Designing a minibinder against a DUF4878 domain protein

The starting design is a 93-residue minibinder, and its target is a DUF4878 domain-containing protein from Profundicola chukchiensis. All structures and changes in binding described here are a model's predictions, not measurements.

Target sequence: MLKKSLFIGCLSLLIYSCSSPKNVAQEFLEAMNSSQFETAMSLVTEDSQGVLYSIINQQTSEIPPVKVEVKACADLDNSNEAVTCLYVISNDVGENFEKRIKLIKENNQWKVDLTDL

Starting binder sequence: SSSLSPEEREELRESARRLLQDLFMYYLFGPPESFRFEGGALILANGRVFTFETVRAFVEFMRNNPNFARSLIRYFFPEEEQEEFERLIEEVQ

The two are predicted to dock like this:
């Protein structure tokens, strides 16, 4: 019983820590879009946390709700240290816009990098 | 306008904070037409207007995060304005 519960807990941590850059980007963008700022803070690099803290210390967002879908991430230099992810924003009138977000590995985990957009 | 009262500096600081929030959210989620630069001011789709003095205060507010500030300026401002902002970023370091 105790060992089973510990295994389940450890497996959850391992799954989370092994998340693909695509999943990390999706989770970050969804968290920002829904004002879940503690979740967003956990998904960015340590240096990016200072930047994000300056932003989330304010209560307002004036952008209408959108849907976000990360389409793909590319490791353009084959370093396995940095990727750029392409995501699509969809609004209520069916307009779609493509955007990019950068992630890097920090402590062997993919994290959003906000220090150099 | 190189000399500001304490009250004017605080108002500019608050404007810079609001600009930072709006710019980052528009950067992440805004369509390409969510902003324009006209008449020496940045105009956001929410109607908020930011003059050069507000952007100067933004650069000072973000002095500990110069690459972030530089990236937002490069995204939102035309190339001909970016050299002046780059000098401001270097000046506050």
């Amino acid at each position: 019983m105790l060992k089973k519960s510990l295994f389940i807990g450890c497996l959850s941590l391992l799954i989370y820590s092994c998340s693909s850059p695509k999943n990390v980007a999706q989770e970050f963008l969804e968290a920002m879009n829904s004002s879940q700022f503690e979740t967003a803070m956990s998904l960015v690099t340590e240096d990016s946390q200072g930047v994000l803290y300056s932003i989330i210390n304010q209560q307002t967002s004036e952008i209408p709700p959108v849907k976000v879908e990360v389409k793909a991430c590319a490791d353009l230099d084959n370093s396995n240290e940095a990727v750029t992810c392409l995501y699509v924003i969809s609004n209520d009138v069916g307009e779609n816009f493509e955007k990019r977000i950068k992630l890097i590995k920090e402590n062997n985990q993919w994290k959003v990098d906000l220090t150099d957009l | 306008s190189s000399s500001l009262s304490p009250e004017e500096r605080e108002e500019l600081r608050e404007s810079a904070r609001r600009l930072l929030q709006d710019l980052f959210m528009y950067y992440l989620f805004g369509p390409p037409e969510s902003f324009r630069f006209e008449g020496g001011a940045l105009i956001l789709a929410n109607g908020r207007v930011f003059t050069f003095e507000t952007v100067r205060a933004f650069v000072e507010f973000m002095r500990n995060n110069p690459n972030f500030a530089r990236s937002l300026i490069r995204y939102f401002f035309p190339e001909e304005e970016q050299e002046e902002f780059e000098r401001l970023i270097e000046e506050v370091q």

The binder rests mainly on its first and third helices. From the first, Leu20, Phe24, Leu28 and Phe29 cover a largely nonpolar target surface that includes Met32, Ile55 and Val66. From the third, Phe68, Ser71 and Leu72 gather around target Leu117. The backbones of binder Tyr27 and Gly30, along with binder Tyr75, hydrogen-bond to target Lys99. Every edit is to the binder, and each mutant is made from, and compared with, the best design so far.

1. What happens if we change Phe61 to Met, in the second helix? Result: Predicted binding is unchanged, and we keep the starting design. The phenylalanine lies against target Ser54, while methionine finds no lasting partner, so this contact seems to contribute little.

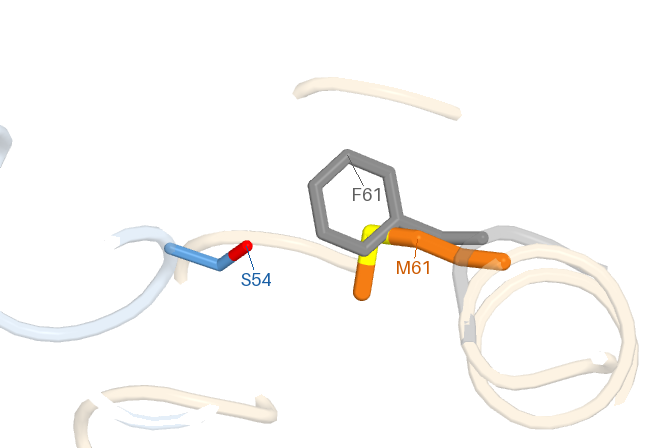
Phe61 to Met beside target Ser54, with the old side chain gray, the new one orange and target residues blue. These views use one predicted model apiece and draw its polar contacts as dashes; the text follows the consensus of the predictions, so the two can differ.

2. How about Tyr27 to Asp with Leu28 to Ala, late in the first helix? Result: This mutant is far less likely to bind, by the model, which cannot place it confidently. Tyr27 had covered target Leu117, and Leu28 target Met32. A charge and a shortened side chain probably both suit these greasy partners poorly, but we cannot separate their effects.

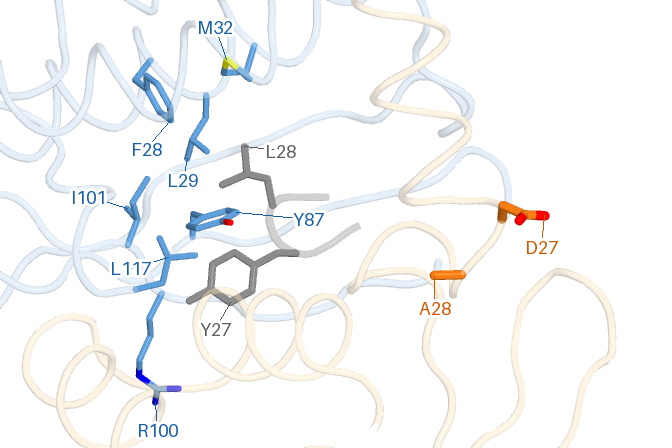
Tyr27 to Asp and Leu28 to Ala, overlaid on the earlier pose, near target Met32, Tyr87 and Leu117.

3. What does Gly30 to Ala do, just after the first helix? Result: Predicted affinity increases, and the edit is carried forward. Glycine's backbone bonded to target Lys99, whereas alanine only grazes Lys99 and Phe97, and nearby packing on target Ile89 and Phe97 is lost. The contacts do not explain the gain; perhaps alanine stiffens the loop.

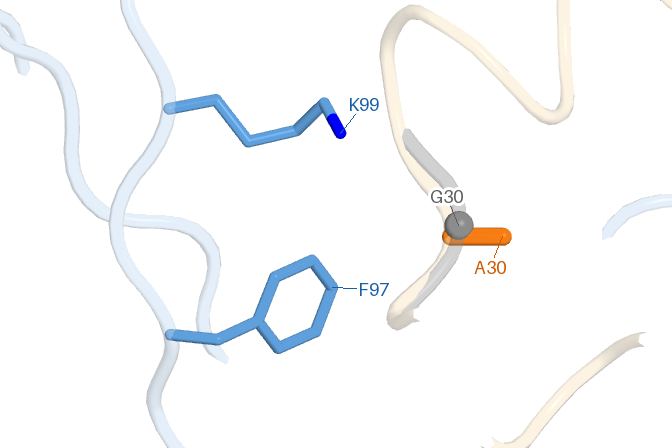
Gly30 to Ala, with target Phe97 and Lys99.

4. Suppose we pair Met25 to His, in the first helix, with Phe68 to Tyr, in the third? Result: Predicted binding is reduced, and both edits are dropped. Histidine keeps target Ile63 but loses methionine's contacts with Met32 and Ser61. Tyrosine keeps target Val51 but gives up Ile55, Leu117 and the backbone bond to Thr115. Despite new hydrogen bonds elsewhere, the added polarity seems ill-suited to these mostly nonpolar sites.

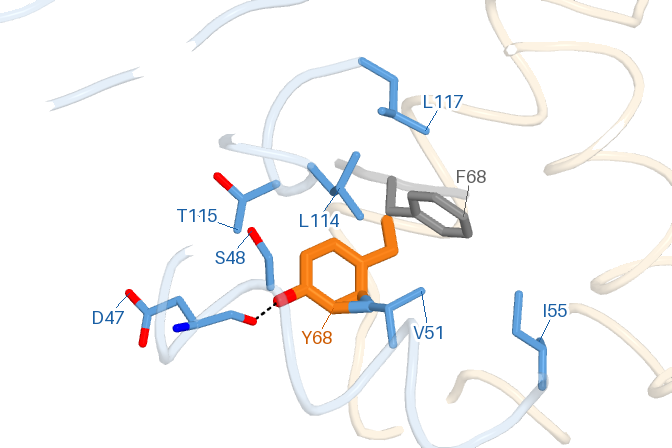
Phe68 to Tyr, with target Val51, Ile55, Thr115 and Leu117.

5. And Met25 to Ser together with Ser71 to Met, in the third helix? Result: We expect a much weaker binder, with no reliable placement. Serine is probably too short to replace the packing of Met25, while methionine lacks the hydroxyl with which Ser71 can bond to target Asp116 and the Leu117 backbone. Either could be responsible.

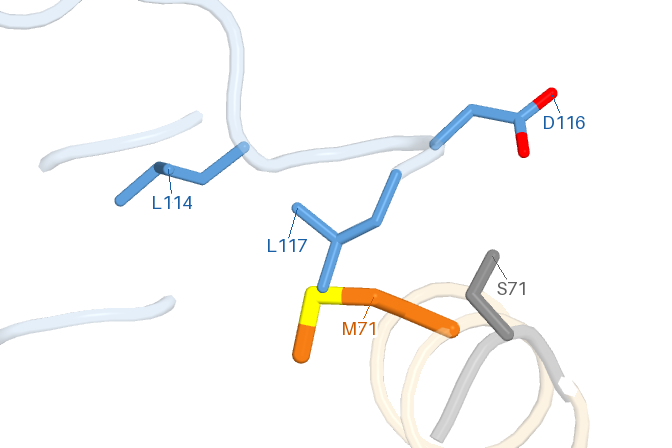
Ser71 to Met, overlaid on the earlier pose, near target Leu114, Asp116 and Leu117.

6. What follows from Gln21 to Phe, in the first helix, plus Asn65 to Phe, in the loop before the third? Result: Predicted binding is improved, and we keep both. Gln21 bonded to the backbone of target Asn57 and Gln59; the ring instead packs against Phe37, Ile55 and Thr60. Position 65 extends its contact from target Val51 to Gly50 as well. Burying more nonpolar surface is a plausible reason, though neither edit alone can be credited.

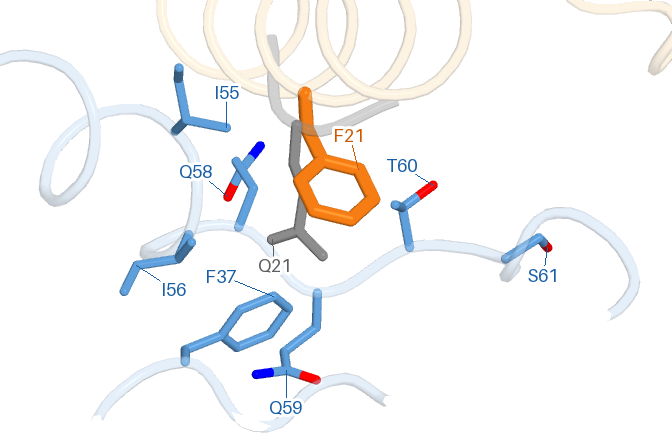
Gln21 to Phe, with target Phe37, Ile55, Gln59 and Thr60.

7. What about Phe24 to Tyr and Leu28 to Val, a helical turn apart? Result: Predicted affinity decreases sharply, so neither is kept. The binder shifts. Phe24 had nestled among target Met32, Ile55, Leu114 and Leu117, but tyrosine holds no stable contact, and valine merely brushes target Ile89. That hydrophobic pocket may have no place for a hydroxyl.

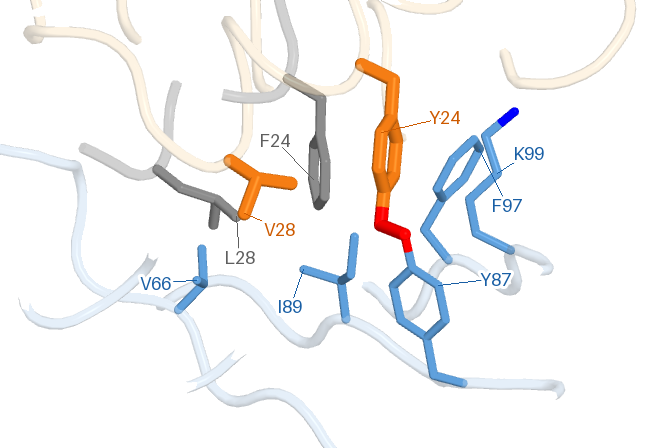
Phe24 to Tyr and Leu28 to Val, with the old binder overlaid on the new pose, near target Tyr87, Ile89 and Phe97.

8. Do Leu4 to Phe, near the N-terminus, and Ala41 to Arg, in the second strand, matter? Result: Predicted binding holds level, and we leave them behind. Neither position has a persistent target contact before or after, although binder Phe29 loses touch with target Val66.

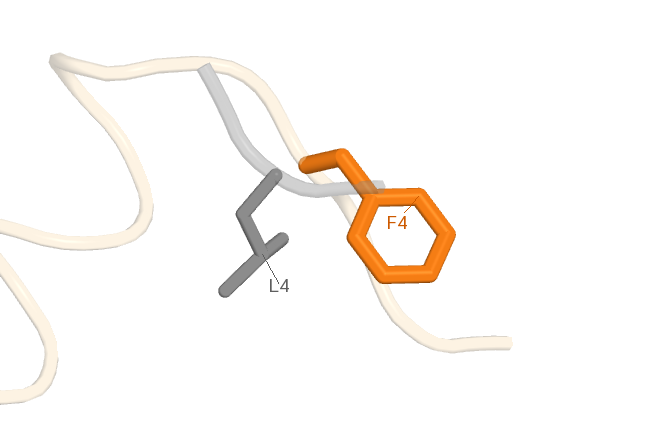
Leu4 to Phe, with no target residue close enough to draw.

9. Where do Leu20 to Tyr and Phe29 to Val, both in the first helix, take us? Result: The pair is expected to hurt greatly, and the binder moves. Leu20 lay against target Ser54 and Ile55, but tyrosine hardly reaches Ile55. Phe29 filled a site lined by target Leu29, Met32, Asn33, Val66 and Val68, where valine makes only glancing contacts. Too much bulk at one position or too little at the other could explain it.

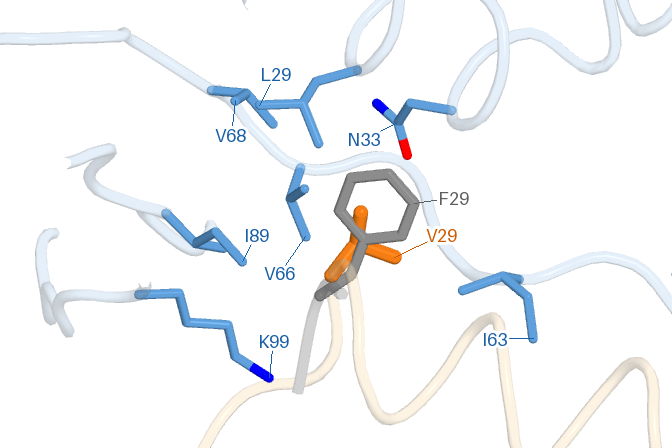
Phe29 to Val, with target Leu29, Asn33, Val66 and Val68.

10. How does the first helix take Arg17 to Lys with Leu28 to Gly? Result: Binding becomes far less likely, by the model, and no dependable pose emerges. Arg17 had leaned on target Gln58, and lysine preserves its charge. Glycine is the likelier culprit, since it removes the side chain covering target Met32 and tends to loosen helices.

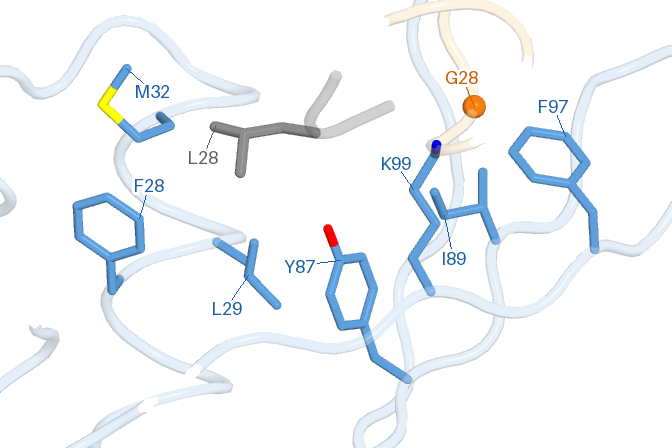
Leu28 to Gly, overlaid on the earlier pose, near target Phe28, Met32 and Tyr87.

11. What comes of Glu14 to Ser, earlier in that helix? Result: Predicted affinity stays about the same, and Glu14 remains. Neither side chain engages the target steadily. Binder Phe24 loses its contact with target Leu117, at no evident cost.

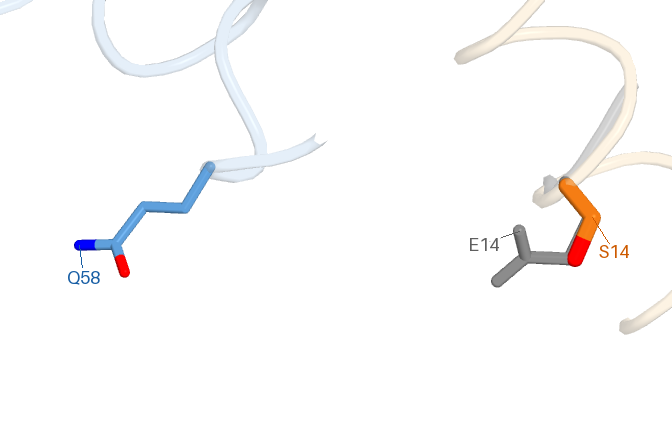
Glu14 to Ser, with target Gln58.

12. What if we combine Tyr26 to Lys, in the first helix, with Phe65 to Ile? Result: Predicted binding is greatly reduced, and we discard both. Tyr26 rested on target Ile63, whereas lysine only skims target Lys99, a like charge. Isoleucine retains target Val51 but not Gly50, and binder Ser71 loses its bond to the target Leu117 backbone. Charge repulsion may contribute, though the edits are not separated.

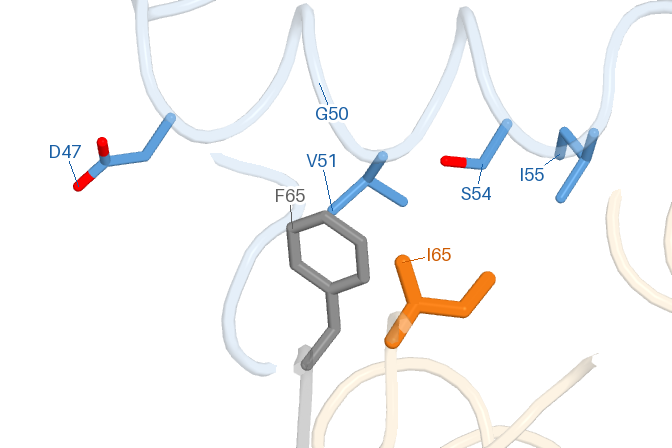
Phe65 to Ile, with target Gly50, Val51 and Ser54.

13. And Phe65 to Glu on its own? Result: There is no real change in predicted binding, so Phe65 stays. Glutamate also keeps target Val51 and loses Gly50, while binder Arg18 and Arg48 pick up target Thr60. Position 65 thus looks tolerant, which points toward Phe21 for the gain in mutant 6 and Lys26 for the loss in mutant 12.

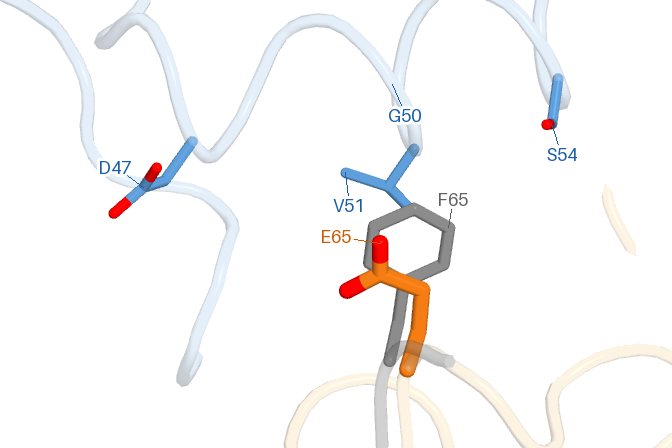
Phe65 to Glu, with target Asp47, Gly50 and Val51.

14. What is the effect of Phe29 to Trp? Result: The model predicts a far weaker binder and cannot settle on a pose. Here a single edit is responsible. The site between target Met32, Val66 and Val68 apparently fits phenylalanine closely and cannot accommodate the larger ring system.

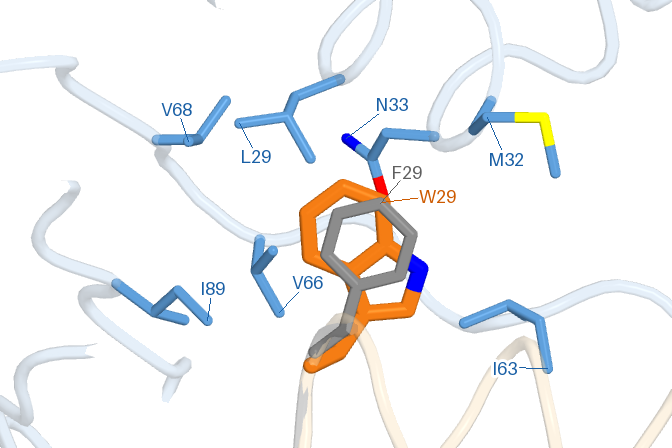
Phe29 to Trp, with target Leu29, Met32, Val66 and Val68.

15. How does Leu28 to Val fare alone? Result: Predicted binding is essentially unchanged, and we retain leucine. Valine loses the packing on target Met32 but preserves the backbone hydrogen bond to target Tyr87. That contact with Met32 therefore seems dispensable, and the loss in mutant 7 probably owes more to Tyr24.

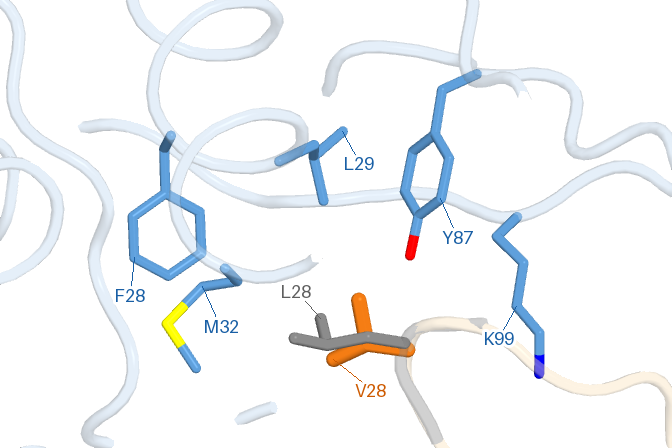
Leu28 to Val, with target Met32 and Tyr87.

16. What does Arg18 to Lys do in the first helix? Result: It is expected neither to help nor to hurt, and is not kept. Arginine only fringes target Gln58 and Gln59, and lysine makes no regular contact, as suits a peripheral position. Binder Phe24 and Phe68 each shed some packing without apparent penalty.

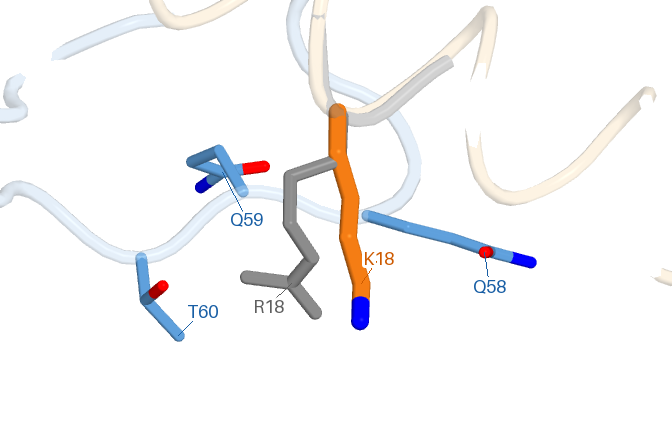
Arg18 to Lys, with target Gln58, Gln59 and Thr60.

17. Suppose we make Arg17 to Gln and Phe61 to Tyr together? Result: This mutant is expected to be a stronger binder and becomes the best design so far. Glutamine touches target Gln58 more lightly than arginine did. Phe61 had been only just reaching target Ser54, but tyrosine packs against it and hydrogen-bonds to its backbone, and binder Met62 joins in. The new hydroxyl is an attractive explanation, though it is not tested alone.

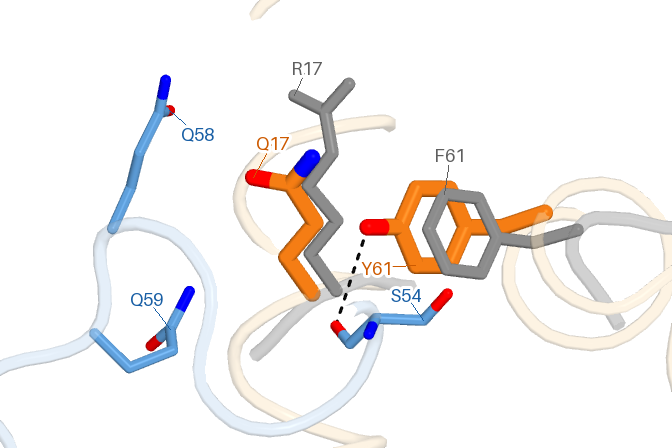
Arg17 to Gln and Phe61 to Tyr, with target Ser54, Gln58 and Gln59.

18. What happens with Phe21 to Gln and Ala30 to Gly, the starting residues? Result: Predicted affinity decreases, so Phe21 and Ala30 stay. Glutamine keeps target Gln59 but loses Phe37, Ile55 and Ser61. In this design, both alanine and glycine bond through their backbone to target Lys99. Lost nonpolar packing and a looser loop may each contribute.

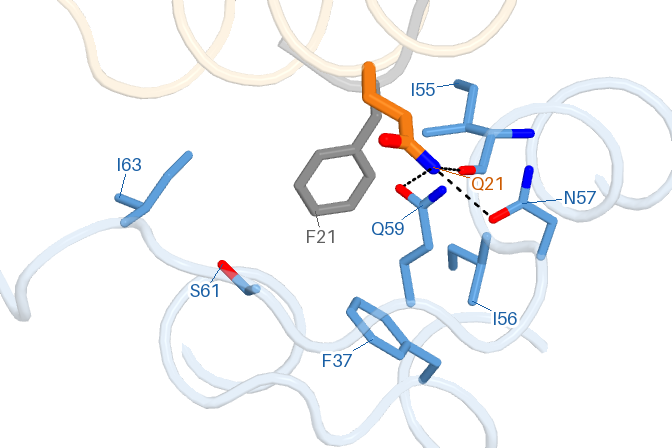
Phe21 to Gln, with target Phe37, Ile55, Gln59 and Ser61.

19. What about Leu20 to Met with Leu28 to Gly? Result: Predicted binding falls steeply, and the model finds no convincing pose. Leu20 had packed on target Ser54 and Ile55, which methionine might also manage. Glycine at 28 again accompanies a large loss. Since valine is tolerated, it may be glycine's flexibility that unsettles the backbone bond to target Tyr87.

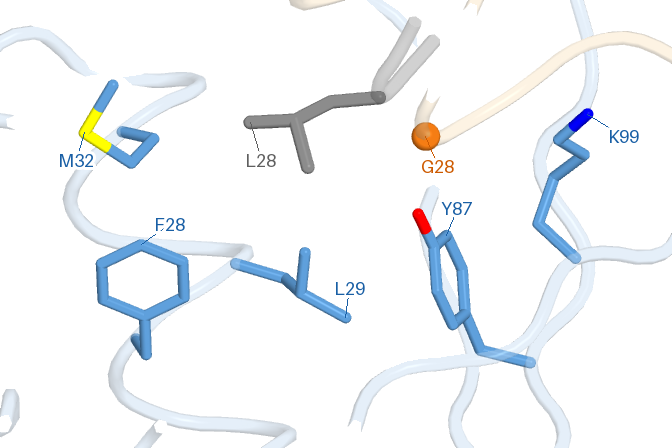
Leu28 to Gly, with target Phe28, Met32, Tyr87 and Lys99.

The best design overall is mutant 17, carrying Arg17 to Gln, Gln21 to Phe, Gly30 to Ala, Phe61 to Tyr and Asn65 to Phe. The model places it confidently and predicts much stronger binding than for the start.

Final binder sequence: SSSLSPEEREELRESAQRLLFDLFMYYLFAPPESFRFEGGALILANGRVFTFETVRAFVEYMRNFPNFARSLIRYFFPEEEQEEFERLIEEVQ

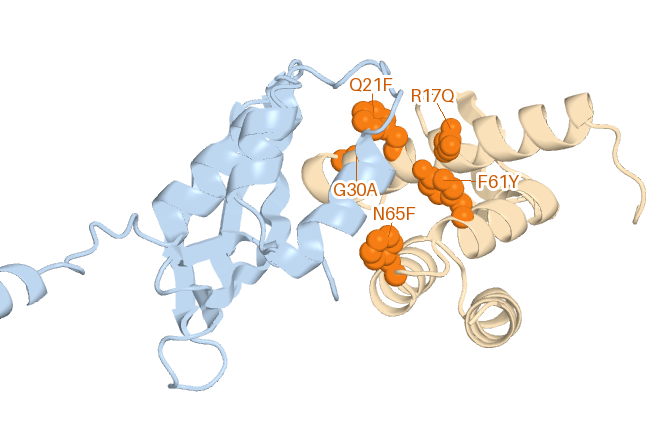
The whole final complex, with the target pale blue, the binder pale orange and side chains that differ from the start as orange spheres.

So what does this target want? The predictions favor a closely fitted hydrophobic face on the binder's first helix: Phe29 in the site by target Val66 and Val68, Phe24 between target Met32 and Leu117, and Leu20 and Phe21 over target Ile55. They favor keeping Met25, Tyr26 and Tyr27 alongside, with leucine or valine at 28 and alanine at 30. On the other side, they favor Phe68 against target Val51 and Leu117, a small hydrogen-bonding Ser71 by target Asp116, and probably Tyr61 reaching the target Ser54 backbone. Binder positions 4, 14, 18, 41 and 65 appear more forgiving.

The clearest thing to avoid is tryptophan at 29. On the evidence of paired edits, the predictions also disfavor shrinking that residue, adding hydroxyls at 24 or 68, putting polar residues at 25 or charges at 26 or 27, enlarging 71, and cutting 28 down to alanine or glycine.